Client: What is the target, and where does the binder sit?

Consultant: It is a DUF2829 domain-containing protein from Vibrio. The site consists mainly of strands rich in hydrophobic residues and glycine, with acidic side chains in nearby loops and a helix.

Client: Here is the target sequence: MNKPMKLVPGLYYTLTVGDVELKARCYVNKDYHLTNSDDYDPNKDYSEIGFGFNIADGGGFLPASELKEGSVVSLDFGQAVEAMKMGFKVSRTAWNGSGMFAYYVQGGSYPARMDAIKGFFPDDMVPYLPYFALRTFKNCVTAWVPSPVDVLTSDWFILELGGDLY

And the starting design, a 70-residue helical minibinder: SKLSKAEKKVKIYALLGDLKKEGKLSDEEYQKFMKEVAENVPFSEILKKSRKVLKDHPESYKKLKEIVNS

Predicted starting complex, target first:
Amino acid sequence: MNKPMKLVPGLYYTLTVGDVELKARCYVNKDYHLTNSDDYDPNKDYSEIGFGFNIADGGGFLPASELKEGSVVSLDFGQAVEAMKMGFKVSRTAWNGSGMFAYYVQGGSYPARMDAIKGFFPDDMVPYLPYFALRTFKNCVTAWVPSPVDVLTSDWFILELGGDLY
Amino acid sequence: SKLSKAEKKVKIYALLGDLKKEGKLSDEEYQKFMKEVAENVPFSEILKKSRKVLKDHPESYKKLKEIVNS
């Protein structure tokens, strides 16, 4: 059972509350006055304070503790892309149980390793653009291109630190 | 069916946003009500305060009352 939904202050999430779907920015739930991620300390224990969501252009606040059974916190693809660019692993509910996740690989210049590309770039250093990678269900990594369904769905979530292979 | 507290809050936030866009609430009134909802002021108290503010907009008051009483 894979239920990890990491809440990261400053990131945007999709909330489904009853029949309402809305976009909200995650904040640390501290007296309803926290407004941004600049106050977030990843080494601090927030278990007693918790997290919340700022909605309605920063005017509305909804503590995560007030979300009841039947409410869903998820990401759309754009939100998942922003999470990946911050260094998080993302997965889909539809992928749950497979162990698959996607992540962002920053580009860079690397020595040519394959004969096919040796001698082509100056100093044999190959300039790679950034890309997404997928950890497949067979515990391998490949370059990944999202399918149309992957782009159009809102069932993305951030794996927790140590988001386990199931 | 019966709405949870969170369901009422998000519907009220949406209604208040619509009322601001339609010019039925000033920015000041909007921010005050949004803050009161966020701070869990009882919905009955919010509804009571809104009667005067929405005096010229009885349909808007009715929408708020319907959410509160859901």
């Amino acid at each position: 059972m894979n239920k990890p939904m990491k809440l990261v202050p400053g990131l945007y999430y999709t909330l489904t509350v009853g029949d309402v779907e809305l976009k909200a920015r995650c904040y640390v739930n501290k007296d309803y006055h926290l407004t941004n991620s600049d106050d977030y300390d990843p080494n601090k224990d927030y278990s007693e304070i918790g997290f919340g969501f700022n909605i309605a252009d920063g005017g509305g606040f909804l503590p995560a503790s007030e979300l009841k059974e039947g409410s869903v916190v998820s990401l759309d693809f754009g939100q998942a892309v922003e999470a990946m660019k911050m260094g998080f692993k993302v997965s889909r509910t539809a992928w749950n149980g497979s162990g698959m996740f996607a992540y962002y690989v920053q580009g860079g210049s690397y020595p040519a390793r394959m004969d096919a590309i040796k001698g082509f770039f100056p100093d044999d250093m190959v300039p790679y653009l950034p890309y997404f990678a997928l950890r497949t269900f067979k515990n391998c990594v490949t370059a990944w291109v999202p399918s149309p369904v992957d782009v159009l769905t809102s069932d993305w979530f951030i794996l927790e630190l140590g988001g386990d292979l199931y | 069916s019966k709405l949870s507290k969170a369901e009422k809050k998000v519907k009220i936030y949406a209604l208040l946003g619509d009322l601001k866009k339609e010019g039925k609430l000033s920015d000041e009134e909007y921010q005050k009500f949004m803050k009161e909802v966020a701070e869990n002021v009882p919905f009955s108290e919010i509804l009571k305060k809104s009667r005067k503010v929405l005096k010229d907009h009885p349909e808007s008051y009715k929408k708020l009352k319907e959410i509160v009483n859901s």

How do they meet?

Consultant: All structures and outcomes here come from computational prediction, not measurement. On binder helix 1, V10 rests against target V17, V20 and L22, with K9, K11 and Y13 also in contact. Helix 2 and the following loop contribute M34 and N40. Each round modifies the best design so far.

Client: What does K9Y+Y13S do?

Consultant: Predicted binding is reduced. Binder K9 lies against target L62 and forms a salt bridge with E66, while binder Y13 covers target I55, G60 and F61 and hydrogen-bonds to the F61 backbone. The variant has no reliable pose, and either swap could be responsible.

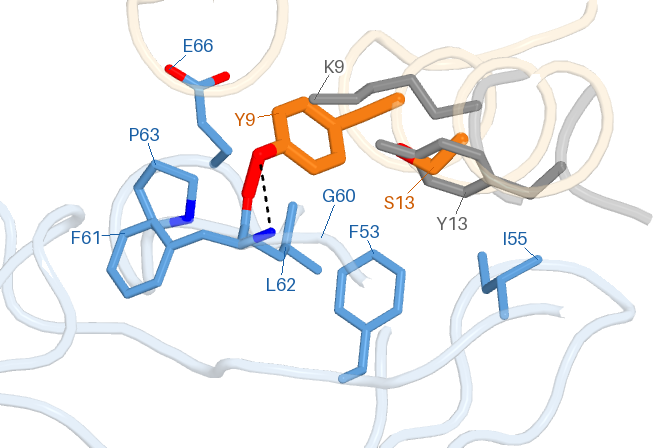
K9Y+Y13S, with old side chains gray, new ones orange and target residues blue, including F61, L62 and E66. Each close-up shows one of several predicted models, with close polar atoms joined by dashes; some don't hold up in repeat predictions, and the text doesn't count them.

Client: And K21Q+E66K, in binder helices 1 and 4?

Consultant: It is a poorer predicted binder than the start. Neither original residue touches the target steadily, and the variant's placement is uncertain, so contacts don't explain this.

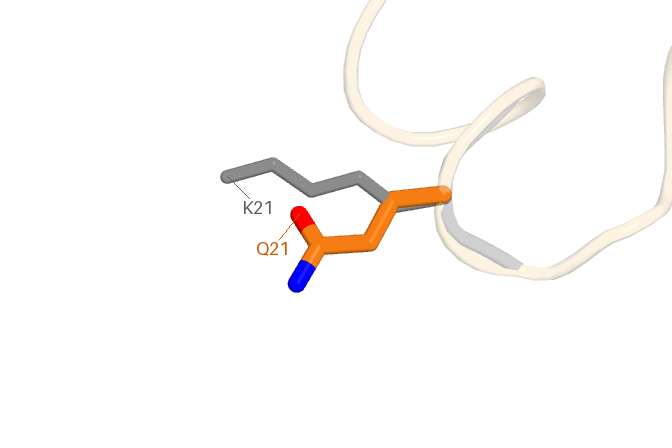
K21Q laid onto the earlier pose, with no target residue near enough to draw.

Client: What about A38P in helix 2?

Consultant: Predicted affinity falls. The alanine only grazes target F61, and no dependable pose emerges with proline. Lacking a backbone amide hydrogen, proline may disturb the helix.

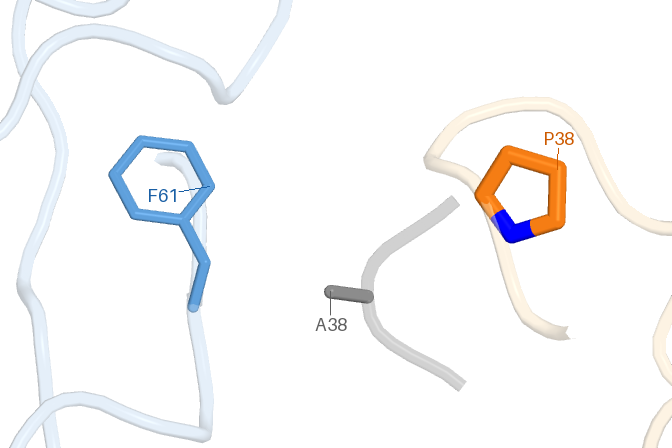
A38P laid onto the earlier pose, beside target F61.

Client: How does the loop swap N40Y fare?

Consultant: It scores below the start. Asparagine hydrogen-bonds to target E66, whereas the tyrosine variant cannot be placed confidently. A compact polar group may suit that acidic partner better than a bulky ring.

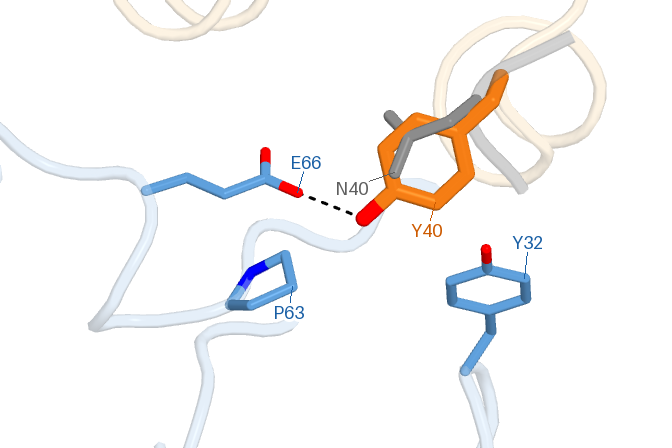
N40Y with target Y32, P63 and E66.

Client: And Y13Q?

Consultant: It is predicted to bind far more weakly, with no clear pose. Glutamine can form hydrogen bonds, but probably cannot replace the flat ring lying across target I55, G60 and F61.

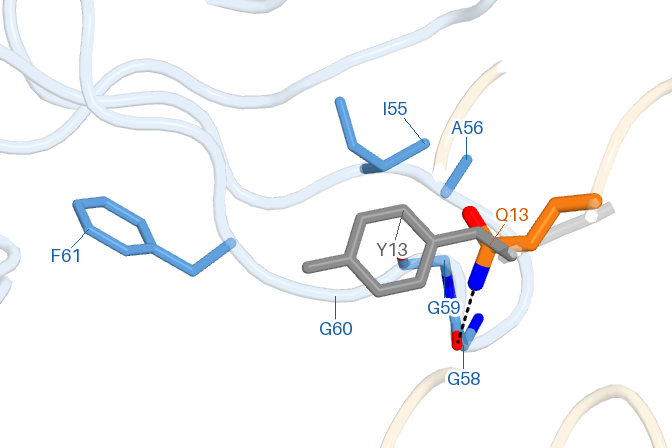
Y13Q with target I55, G60 and F61.

Client: What happens with K11Y+M34R?

Consultant: Predicted affinity falls sharply. Binder K11 pairs with target D19 and leans on V20, while binder M34 touches target G59. Neither replacement can be positioned reliably. Removing the salt bridge may hurt, but this round cannot separate the swaps.

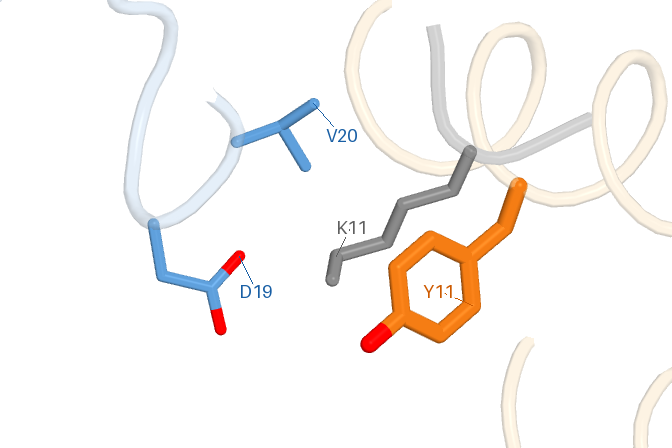
K11Y laid onto the earlier pose, near target D19 and V20.

Client: How about Y13N?

Consultant: Predicted binding is reduced, and the docking is uncertain. Asparagine is probably too short to reproduce tyrosine's packing and its reach to the target's F61 backbone.

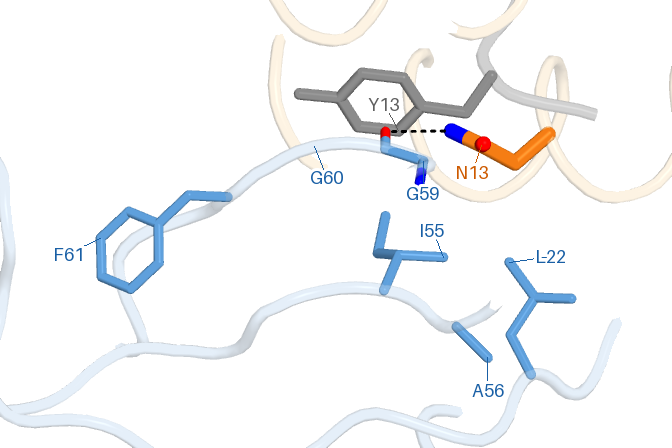
Y13N with target L22, I55, G60 and F61.

Client: And A6E in helix 1?

Consultant: It scores below the start. Alanine brushes target V17, L62 and E66, while glutamate yields no trustworthy pose. A negative charge may be unwelcome between hydrophobic side chains and another acid.

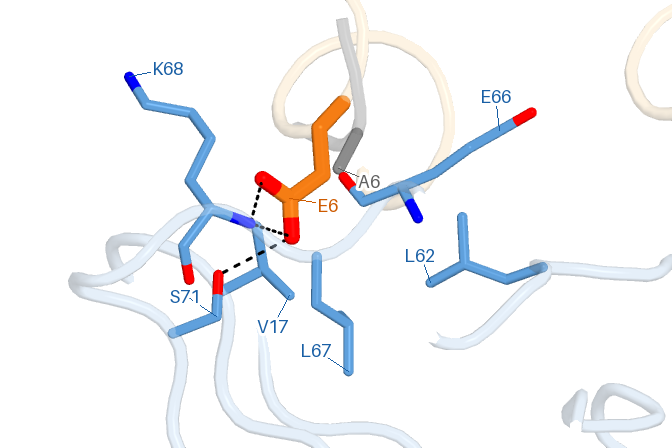
A6E with target V17, L62 and E66.

Client: What does D18T+M34R do?

Consultant: It is predicted to bind far more tightly and becomes the best design so far. Binder position 18, in helix 1, has no steady contact before or after. At 34, methionine's packing against target G59 gives way to a hydrogen bond from arginine to that glycine's backbone, which has no side chain shielding it. Elsewhere, binder K5 gains a salt bridge with target E66 and binder Y13 reaches G59, while binder K11 leaves target V20.

Both swaps make the binder more positive, which may suit this acidic site. Neither earns the credit alone, especially as M34R scores far below the start when paired with K11Y.

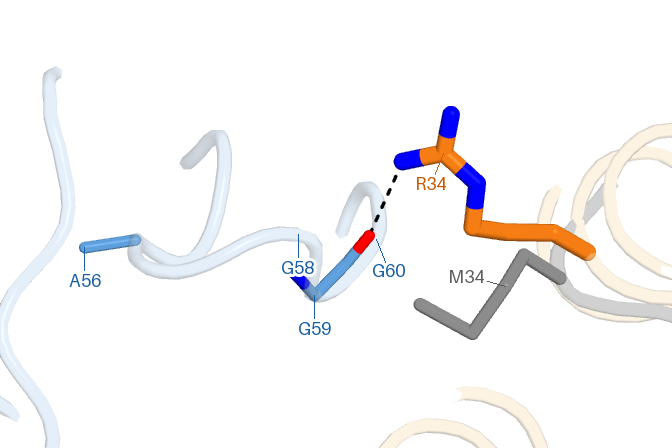
M34R with target A56, G58, G59 and G60.

Client: Carrying both forward, what about Y13S+N40V?

Consultant: Predicted binding is greatly reduced. Serine lacks the ring that covers target G59, G60 and F61, and valine's side chain cannot hydrogen-bond to target E66. The pose is unresolved, and either loss could matter.

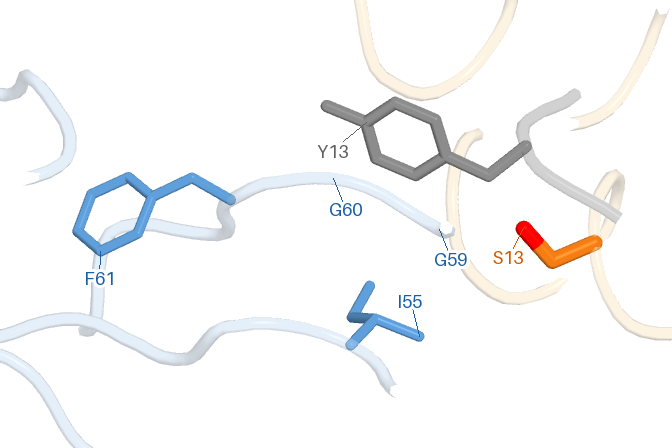
Y13S with target I55, G59, G60 and F61.

Client: And Y13F?

Consultant: It is a much poorer predicted binder, without a reliable pose. Phenylalanine keeps the ring and removes only the hydroxyl, suggesting that tyrosine's hydrogen bond to the target's F61 backbone matters greatly.

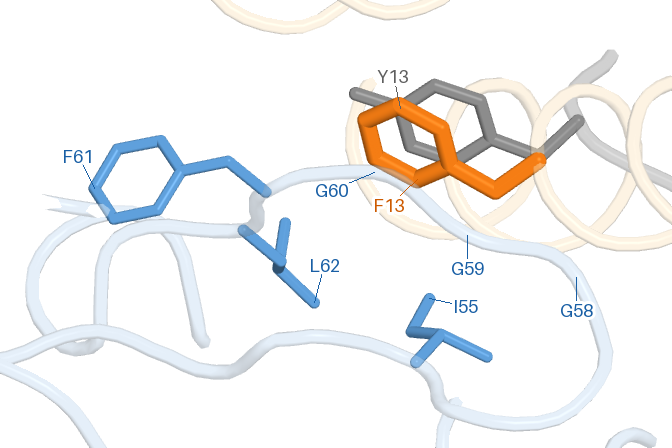
Y13F with target I55, G59, G60 and F61.

Client: How does A38P fare on this design?

Consultant: It scores far below the best design so far. Alanine again has only glancing contact with target F61, and proline leaves the placement uncertain. Helix distortion seems a likelier cause than lost packing.

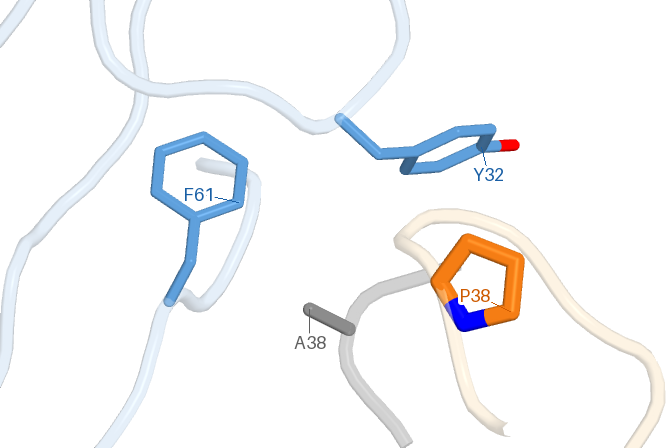
A38P laid onto the earlier pose, with target Y32 and F61.

Client: What about R34P?

Consultant: Predicted affinity falls steeply, and no convincing pose remains. Proline cannot donate arginine's hydrogen bond to target G59, and it may also kink helix 2, so the drop need not reflect that bond alone.

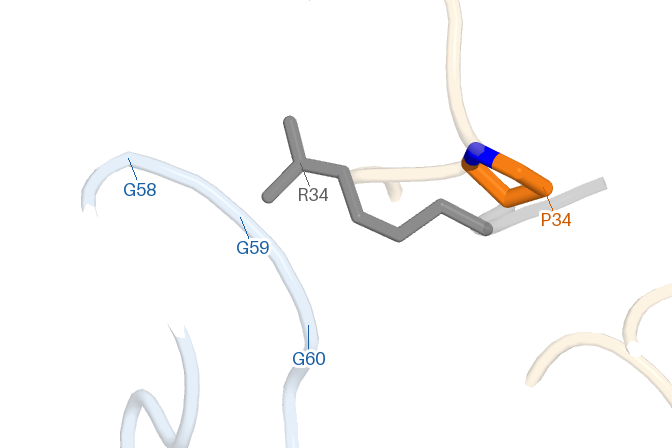
R34P with target G58, G59 and G60.

Client: And S26T, in the loop between helices 1 and 2?

Consultant: Predicted binding is improved, making this the best design so far. Neither serine nor threonine contacts the target steadily, but the pose shifts. Binder K9, Y13 and A14 pick up packing against target L62, F53 and I55 respectively, while binder R34 loses its bond to target G59. The branched threonine may adjust the loop and seat helix 1 better, though the contacts don't show how.

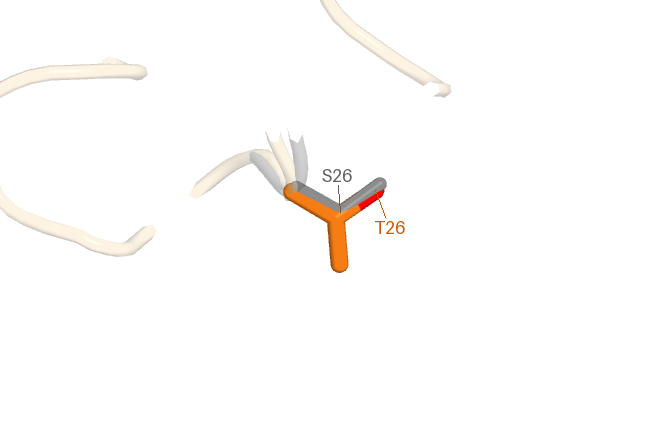
S26T with the old binder laid onto the new pose and no target residue near enough to draw.

Client: With S26T kept, what does Y13F do?

Consultant: It is predicted to bind much more weakly. Tyrosine now sits against target F53, G60 and F61, still bonded to the F61 backbone, while the phenylalanine variant has no settled placement. The hydroxyl appears important in this pose too.

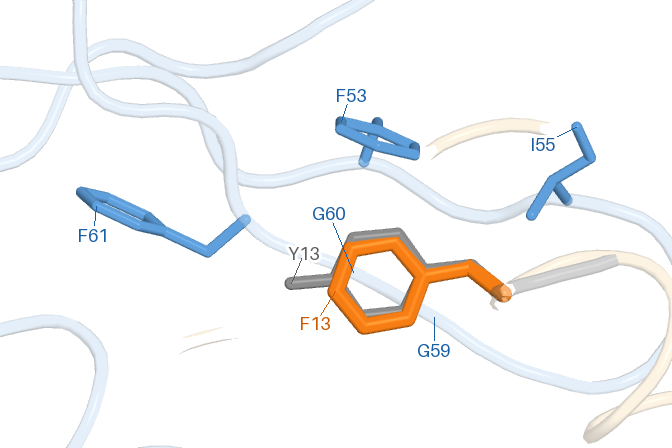
Y13F laid onto the earlier pose, with target F53, G60 and F61.

Client: And A6M+K20H, both in helix 1?

Consultant: Predicted affinity falls. Methionine turns alanine's light touch into packing against target V17, L62, E66 and L67, but histidine loses lysine's hydrogen bond to the target's D57 backbone. That loss may outweigh the packing, or methionine may crowd the site; this round cannot say which.

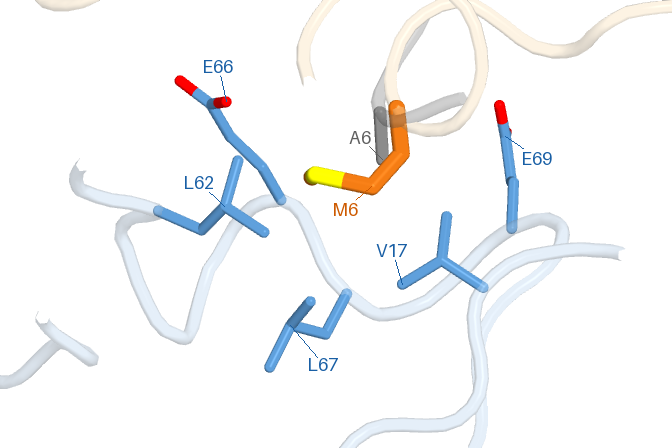
A6M with target V17, L62, E66 and L67.

Client: Which design comes out best overall?

Consultant: D18T+S26T+M34R, a far better predicted binder than the start, with a confidently modelled interface. Its sequence is: SKLSKAEKKVKIYALLGTLKKEGKLTDEEYQKFRKEVAENVPFSEILKKSRKVLKDHPESYKKLKEIVNS

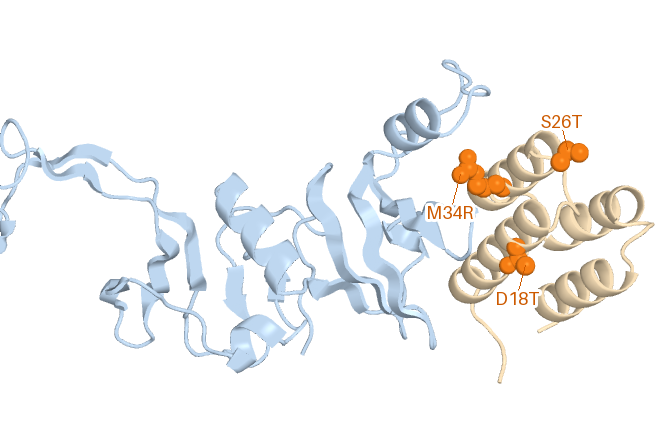
The whole final complex, with the target pale blue, the binder pale orange and side chains changed from the start as orange spheres.

Client: What does this target want from a binder?

Consultant: The predictions favor tyrosine at binder position 13, with its ring against target F53, G60 and F61 and a hydrogen bond to the F61 backbone. Beside it, the small nonpolar V10 and A14 meet target V17, V20, L22 and I55.

Around that core, the modelled interface matches charges: binder K5 and K9 with target E66, K21 with target D57, K35 with target D39, and E39 with target K44. Binder K20 and Y30 hydrogen-bond to the target backbone, and N40 to target E66. Most of these are not tested singly.

The predictions also favor T18 and R34 together, and T26 in the loop. They argue against replacing Y13, even with phenylalanine, and against proline in helix 2, glutamate at binder position 6 or a bulky ring at 40.